# Reading a binding site on a CHAT domain, swap by swap

Our target is a bacterial CHAT domain-containing protein, possibly just one domain of it. Its site has a helical face mixing nonpolar and acidic side chains, strands carrying a tryptophan and a phenylalanine, and several surrounding loops.

Here is the target: MLVVCTQDDDIREAVEEHGSGADAWGEVVLLPKGSRAAAERALVAALATARGPVCLSAHGNDEEIGDEGNGADDWGWNRRQVARLLARAPGPVGPVLVHACAENVSNFSAGLALALEEERALEGVWVYGYNRPVPADARYPRPDALSRQVDLQGTQVVF

And here is our starting minibinder, 69 residues long: QLTLEETERAGIGQVIFDTKLEALRFQVALAALLKSRGSYFPMAVDRLGDRFRFVFRAKTPEEIREMKQ

This is the structural model for those sequences.
Amino acid sequence: MLVVCTQDDDIREAVEEHGSGADAWGEVVLLPKGSRAAAERALVAALATARGPVCLSAHGNDEEIGDEGNGADDWGWNRRQVARLLARAPGPVGPVLVHACAENVSNFSAGLALALEEERALEGVWVYGYNRPVPADARYPRPDALSRQVDLQGTQVVF
Amino acid sequence: QLTLEETERAGIGQVIFDTKLEALRFQVALAALLKSRGSYFPMAVDRLGDRFRFVFRAKTPEEIREMKQ
Repeated sequence: MLVVCTQDDDIREAVEEHGSGADAWGEVVLLPKGSRAAAERALVAALATARGPVCLSAHGNDEEIGDEGNGADDWGWNRRQVARLLARAPGPVGPVLVHACAENVSNFSAGLALALEEERALEGVWVYGYNRPVPADARYPRPDALSRQVDLQGTQVVF
Repeated sequence: QLTLEETERAGIGQVIFDTKLEALRFQVALAALLKSRGSYFPMAVDRLGDRFRFVFRAKTPEEIREMKQ
């Protein structure tokens, strides 16, 4: 499952392009634009059906994923909110990729991995993020191509 | 455990933990400390046999320039 957790049209358009790689994750869910509450209900509904690989595609920073801004209409979910939603998934999930367009995405991804360990619901789940900025049109890696071994020079980093 | 000065000198640091939870707690604490100093080191956690390895490195000059754009 790949969930687009942002209102940014560049990301929403890129995910649907031929050869984006998004379809390797299974179902692609674009959260409905508009109110944060409605988007959150749709996020809850989507993750309640999640099994196997999960990609969260958004803007991000150390604290949250969602929209780039922090205004009243901008979306944002912190690592504990995301961890609680993933912990409710009906089947085993994994790998989990945070595909976010921010310079410090690894801090969010590590924080998500920590929150998942604290929930004890997703034992053995590896979380992936990036140690560098991710362009809005960056292709999605295949879930089976993600290494469980540390490579600090690689595109994705594991947790 | 390696100090920040030793890590900068060697370019890579690692710490071994018995559990993933310990490794991730260490990473989150270190990232918060480095952020308070205006720095971020690329970091990861993987499995090493029955234990867990936290690994980090200094950013390259090119990566630092990219952050300032």

The structures are modeled, so every effect on binding is a prediction, not a measurement.

The binder meets the site mainly through its second helix and its second and third strands. We compare each mutant with the best design so far, which I call the reference. Swaps are always in the binder, and they carry forward only when their mutant becomes the reference.

## The binder's strands and neighboring helices

We begin with Val55 to Ala and Met67 to Ala. Val55, on the third strand, rests against the target's Val150 and Leu152; Met67, on the third helix, against its Glu103. The predicted verdict: a large improvement, and our new reference.

Ala55 keeps Val150, Ala67 only grazes Glu103, and binder Arg53 now reaches Val150. Less bulk may let the sheet settle better, though we cannot credit either swap alone.

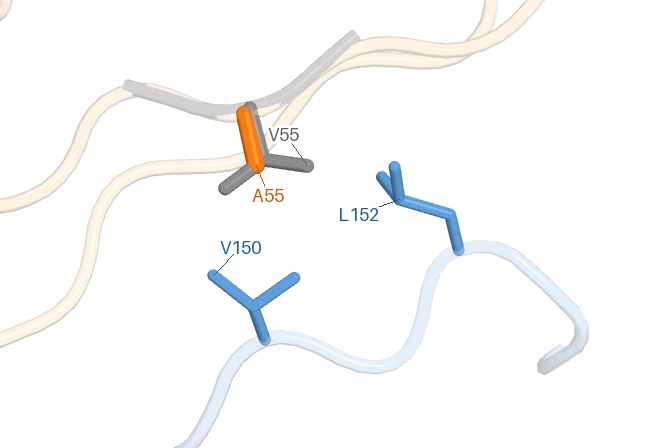
Val55 to Ala near target Val150 and Leu152, with the old side chain gray, the new one orange and target residues blue. Throughout, dashed lines are the polar contacts of just the one model drawn; the discussion ignores those that don't recur across predictions.

Now take Leu24 to Ile and Asp46 to Leu. Leu24, on the second helix, touches target Ala113, Leu114 and Glu117. Asp46, on the second strand, touches target Gln149 and Val150 and hydrogen-bonds to the latter's backbone. If these swaps were made, binding would probably be badly compromised.

Ile24 retains only Leu114, and Leu46 merely brushes target Val158. New contacts appear elsewhere, but leucine's side chain cannot hydrogen-bond, which plausibly explains part of the loss.

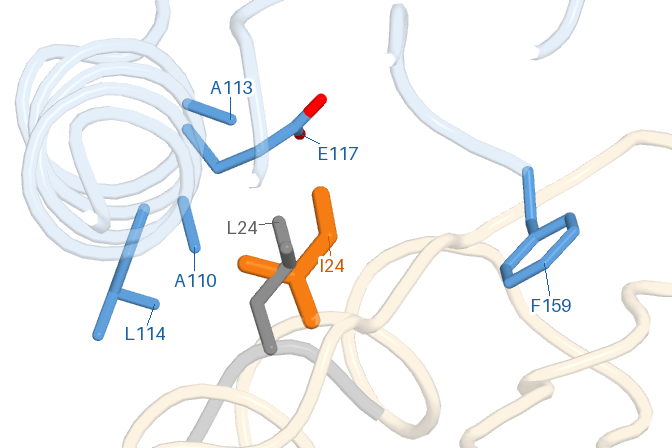
Leu24 to Ile beside target Ala113, Leu114 and Glu117.

Next, Asp46 to Leu comes with Arg53 to Gln, changing two strand residues that touch target Val150. This mutant's predicted affinity comes out far behind the reference.

Leu46 touches Val150 without the hydrogen bond, and Gln53 makes no lasting contact. Suspicion of Leu46 grows, although it never appears alone.

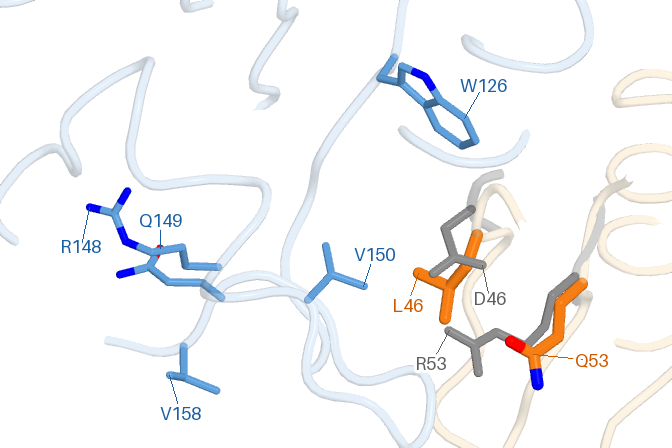
Asp46 to Leu and Arg53 to Gln near target Gln149 and Val150.

Consider Lys35 to Arg with Arg57 to Val. Lys35, on the second helix, forms a salt bridge with target Asp62. Arg57, on the third strand, touches target Leu152 and Gln153 and hydrogen-bonds to Leu152's backbone, close to the like-charged target Arg132. With these swaps in place, the target is expected to be engaged far worse than by the reference.

Arg35 keeps the bridge, while Val57 keeps only its packing against Leu152. The hydrogen bond may be worth more than any relief from charge repulsion.

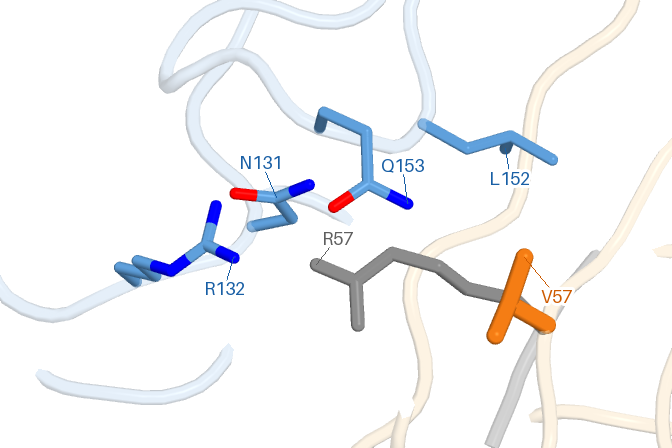
Arg57 to Val near target Arg132, Leu152 and Gln153.

We return to Asp46 and its hydrogen bond with Asp46 to Met, alongside Tyr40 to Ser. Tyr40, in a loop, hydrogen-bonds to target Ser106 and leans on Asn107. If the binder takes on both, its engagement will likely be severely impaired.

Ser40 has no stable partner, and Met46 touches only target Gln149. Both new side chains give up hydrogen bonds, so either could be responsible.

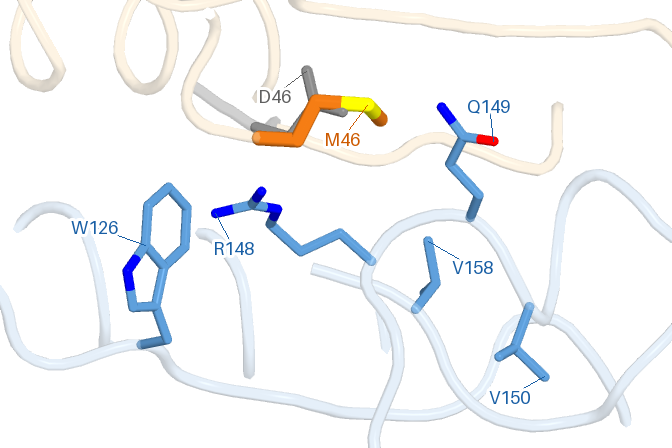
Asp46 to Met beside target Gln149 and Val150.

## The target's helical face and terminal strand

Here we try Lys20 to Tyr and Leu24 to Val, both on the second helix. Lys20 lies against target Glu117 and Trp126 and hydrogen-bonds to the backbones of Val125 and Phe159; Leu24 sits on the target's helix. In sum, the prediction is a large setback.

The binder shifts. Tyr20 bonds to the backbone of target Val127 instead, and Val24 meets target Ala110, Ala113 and Leu114. A lysine amine can serve several backbone carbonyls at once, an arrangement tyrosine probably cannot reproduce.

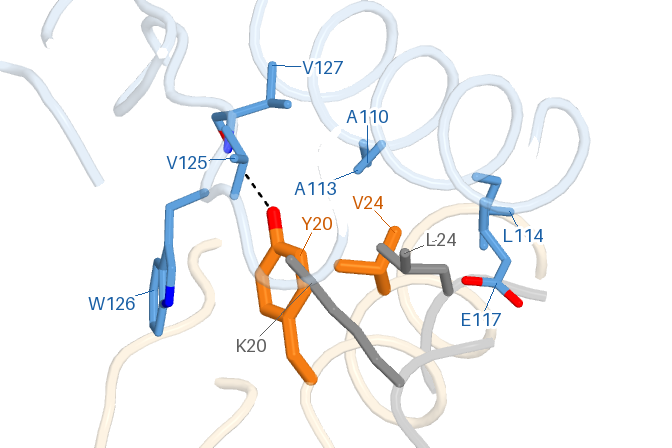
Lys20 to Tyr and Leu24 to Val among target Ala113, Leu114, Trp126 and Val127.

Leu24 to Met revisits that helical contact, together with Val45 to Leu. Val45, on the second strand, pairs backbone to backbone with target Val158 and rests on Phe159. Were these swaps made, binding would probably suffer greatly.

The binder has no reliable modeled placement, leaving no new contacts to read. Both swaps stay hydrophobic, so shape may be the issue.

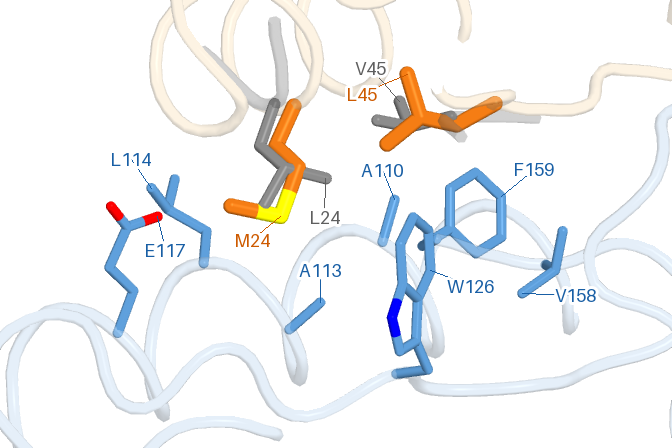
Leu24 to Met and Val45 to Leu near target Leu114, Val158 and Phe159.

What about Leu24 to Ala, facing the same helix, with Arg47 to Lys? Arg47, on the second strand, lies against target Trp126. Set against the reference, the computed affinity falls far behind.

Again the binder's position is uncertain. Alanine removes most of leucine's packing surface, making it my suspect, though the lysine is not cleared.

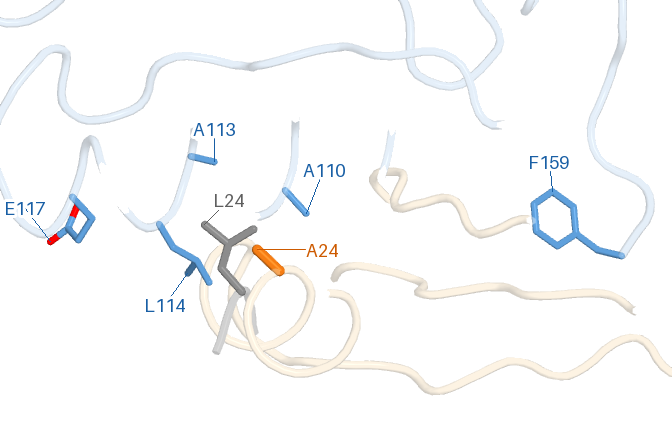
Leu24 to Ala facing target Ala113, Leu114 and Glu117.

Now come Lys20 to His, at the lysine that bonds to the target's backbone, and Ala44 to Trp, where the alanine tucks against target Val150 and Val158. With both in place, predicted engagement is far poorer than the reference's.

No dependable arrangement emerges. Histidine may lack lysine's reach, and tryptophan may overfill a space suited to a methyl group.

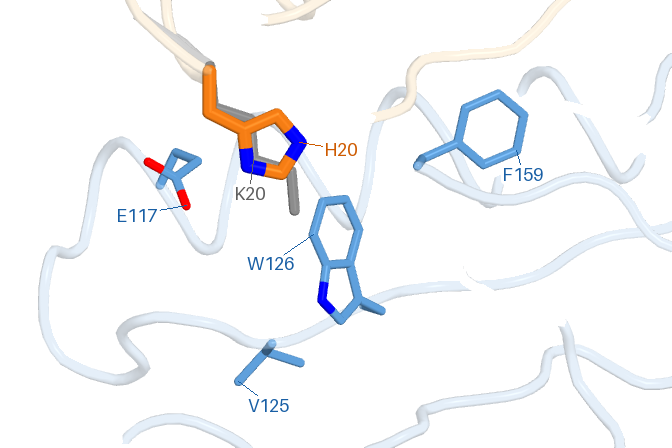
Lys20 to His, laid onto the earlier design's pose, near target Glu117, Val125, Trp126 and Phe159.

Val45 to Leu returns at the strand pairing, now with Val28 to Asp. Val28, on the second helix, touches target Leu114. If the binder adopts these, its engagement will likely be impaired.

Asp28 keeps Leu114 and gains a salt bridge to target Arg79. Leu45 keeps target Phe159 but loses the backbone bond to Val158. That loss, or a charge beside a nonpolar patch, may outweigh the new bridge.

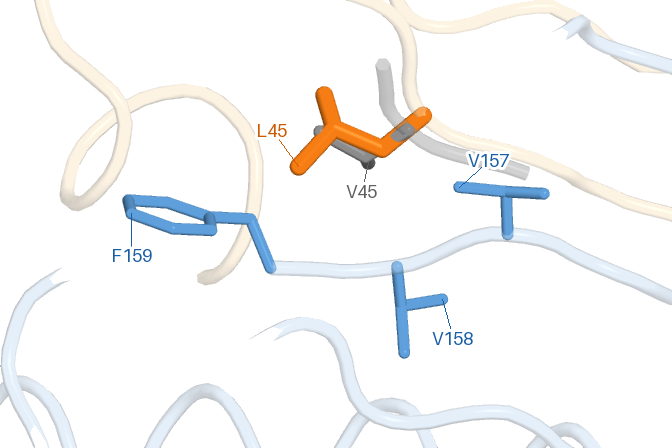
Val45 to Leu alongside target Val157, Val158 and Phe159.

At the same strand pairing we try Val45 to Tyr, with Glu63 to Trp. The binder's Glu63, on its third helix, forms a salt bridge with target Arg132. The computed result: a major setback.

The complex is too uncertain to interpret. An aromatic ring could crowd the paired strands, and tryptophan cannot supply the bridging charge.

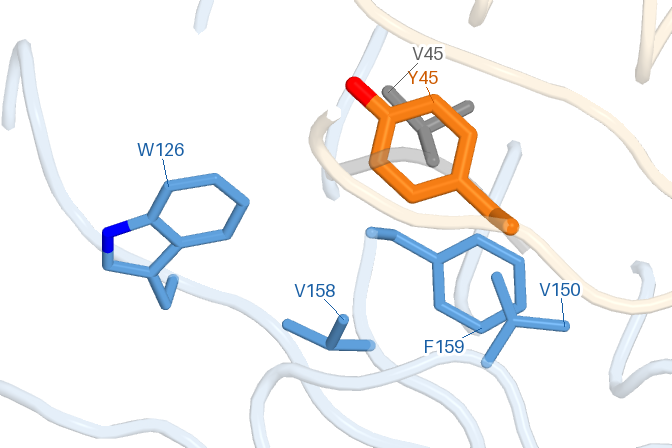
Val45 to Tyr near target Trp126, Val150, Val158 and Phe159.

Val45 to Met puts a flexible chain at that pairing, accompanied by Lys59 to Glu, at a loop residue that only skims target Glu103. If these changes were made, binding would probably be much weaker.

This mutant also finds no convincing placement. Every larger residue tried at 45 accompanies a loss, suggesting limited room, though each comes with another swap.

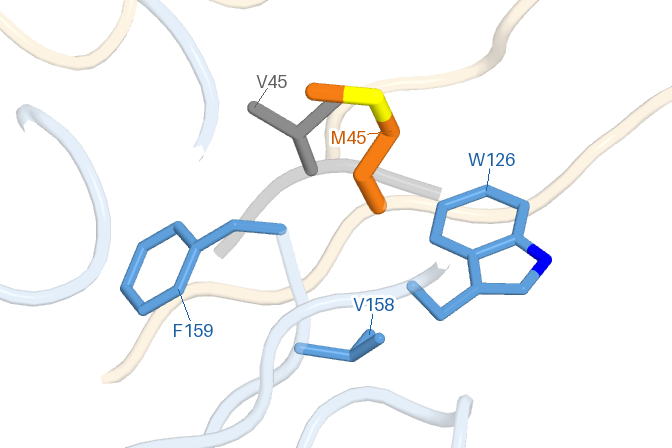
Val45 to Met near target Trp126, Val158 and Phe159.

## Around the target's Trp126 and Leu152

Take Leu2 to Met with Arg47 to Gln. Leu2, in a loop, has no regular contact with the target, while Arg47 lies on its Trp126. The predicted affinity comes out ahead, and this mutant becomes the reference.

Met2 still has no partner, and Gln47 still lies on Trp126. The contacts do not explain the gain.

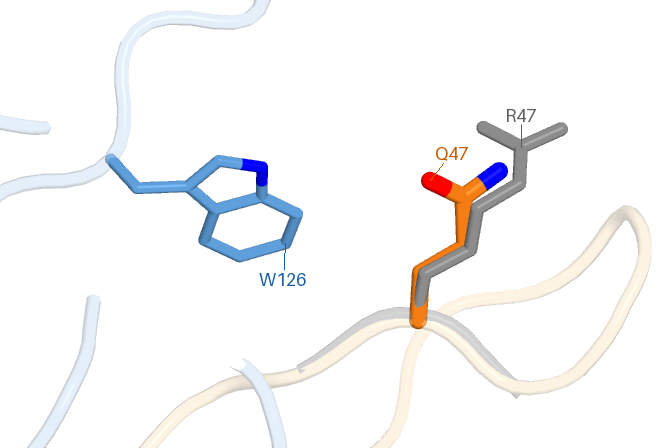
Arg47 to Gln against target Trp126.

From there we make Gln47 to Trp, beside that same target tryptophan, and Val28 to Ser, over target Leu114. With these in place, the target is expected to be held less well than by the reference.

Trp47 maintains its contact, but Ser28 hardly reaches Leu114, and binder Arg25 slips off it too. Thinner cover on that leucine is a plausible cause.

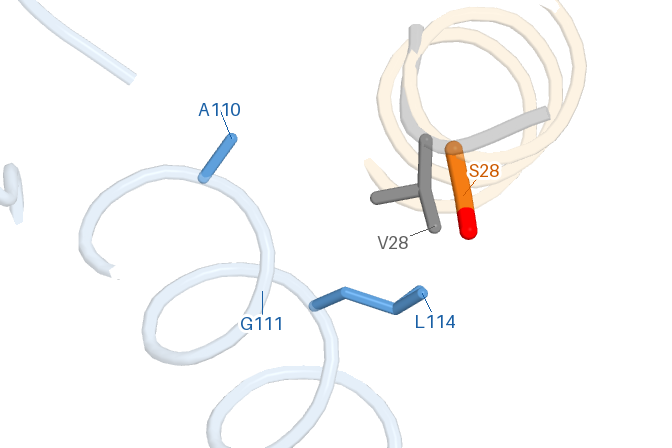
Val28 to Ser near target Ala110, Gly111 and Leu114.

Next are Pro42 to Ala and Phe56 to Tyr. Pro42, on the second strand, touches target Asn131; Phe56, on the third, just brushes target Leu152. If the binder takes on this pair, its engagement will likely be enhanced, so we carry both into a new reference.

Ala42 now meets Leu152, while Tyr56 stays marginal. Binder Lys59 hydrogen-bonds to Asn131's backbone, and binder Glu66 bridges to target Arg132 and touches Pro133, though binder Tyr40 leaves target Ser106 and Asn107. Removing proline may relax the strand, but the swaps are not tested separately.

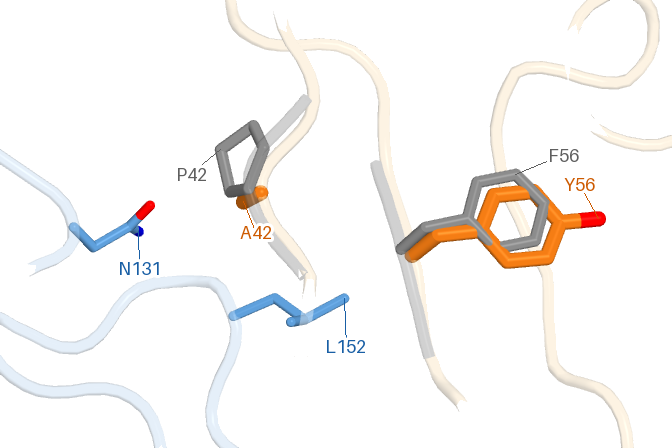
Pro42 to Ala and Phe56 to Tyr near target Asn131 and Leu152.

## Along the binder's second helix

Consider Arg25 to Trp with Phe52 to Gly. Arg25 touches target Leu114 and forms a salt bridge with Glu118; Phe52, on the third strand, rests on target Trp126. The predicted verdict: a large step backward.

Trp25 keeps Leu114 without the bridge, and Gly52 loses contact. The binder moves, and its Lys20 gives up Trp126 and the backbone hydrogen bonds. The original side chains may help hold that lysine in position.

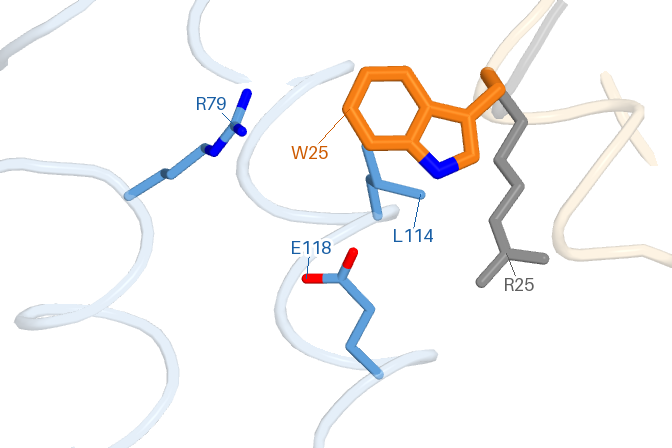
Arg25 to Trp near target Arg79, Leu114 and Glu118.

Lys20 to Ile and Leu24 to His change the backbone-bonding lysine and the leucine on the target's helix. Were both made, binding would probably be severely compromised.

No trustworthy bound position appears. Isoleucine's side chain cannot donate hydrogen bonds, and histidine brings polarity to a largely nonpolar patch; both may contribute.

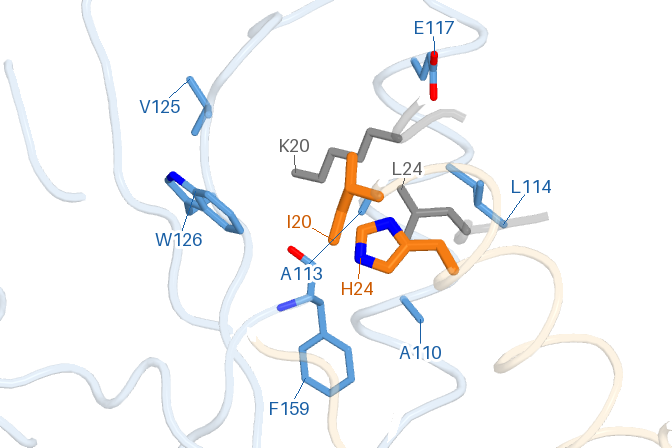
Leu24 to His and Lys20 to Ile among target Leu114, Glu117, Val125 and Phe159.

Leu24 to His, on that same patch, also comes with Lys35 to Tyr. In this reference, Lys35 bridges to the target's Asp62 and Glu63. The modeled affinity comes out behind.

His24 touches target Ala113, Leu114 and Phe159, while Tyr35 scarcely reaches Asp62. Lost charge pairing may contribute. The drop is milder than when His24 accompanies Ile20, which is consistent with Lys20 mattering.

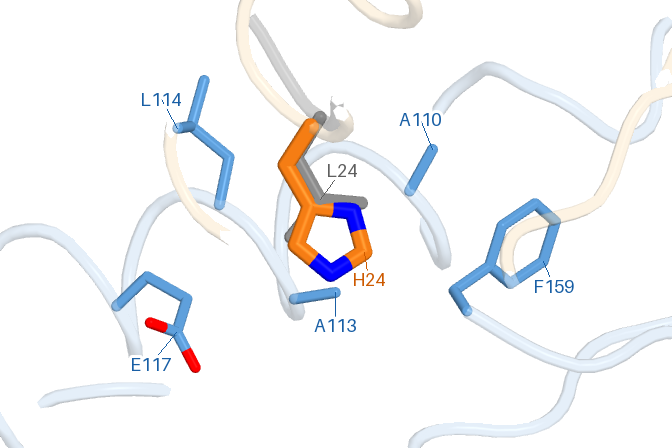
Leu24 to His beside target Ala113, Leu114 and Phe159.

## The interface as a whole

The best design combines Val55 to Ala, Met67 to Ala, Leu2 to Met, Arg47 to Gln, Pro42 to Ala and Phe56 to Tyr. It is predicted to bind far better than the start, with a confidently modeled interface.

Here is its sequence: QMTLEETERAGIGQVIFDTKLEALRFQVALAALLKSRGSYFAMAVDQLGDRFRFAYRAKTPEEIREAKQ

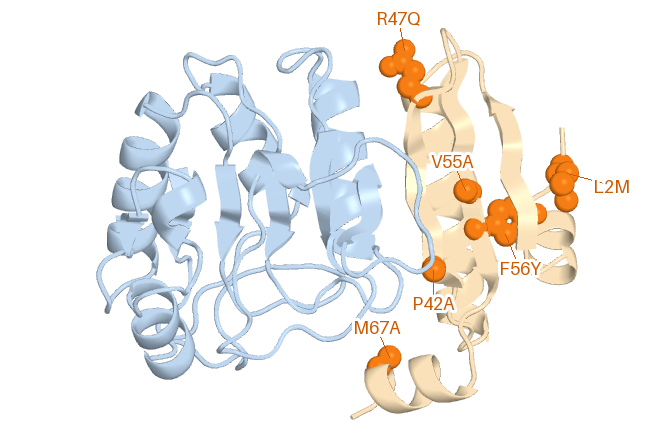
The final complex, with the target pale blue, the binder pale orange and side chains that differ from the start as orange spheres.

So what does this target want? Because the swaps come in pairs, our reading of any single position is an inference.

On the binder's helix, the predictions favor lysine at 20 to reach the backbone of target Val125 and Phe159, with leucine at 24 and valine at 28 covering target Leu114. Positive side chains at 25 and 35 complement the target's Glu118, Asp62 and Glu63.

On the binder's sheet, they favor a compact valine at 45, paired with target Val158, and the hydrogen-bonding Asp46 and Arg57 for the backbone of target Val150 and Leu152. Small alanines at 42, 44 and 55 suit that same loop, while binder Gln47 and Phe52 rest on target Trp126.

The predictions discourage extra bulk at 44 or 45, nonpolar replacements at 46 or 57, polar ones at 28, and exchanging Lys20 or Leu24, even when leucine's substitute is a close relative.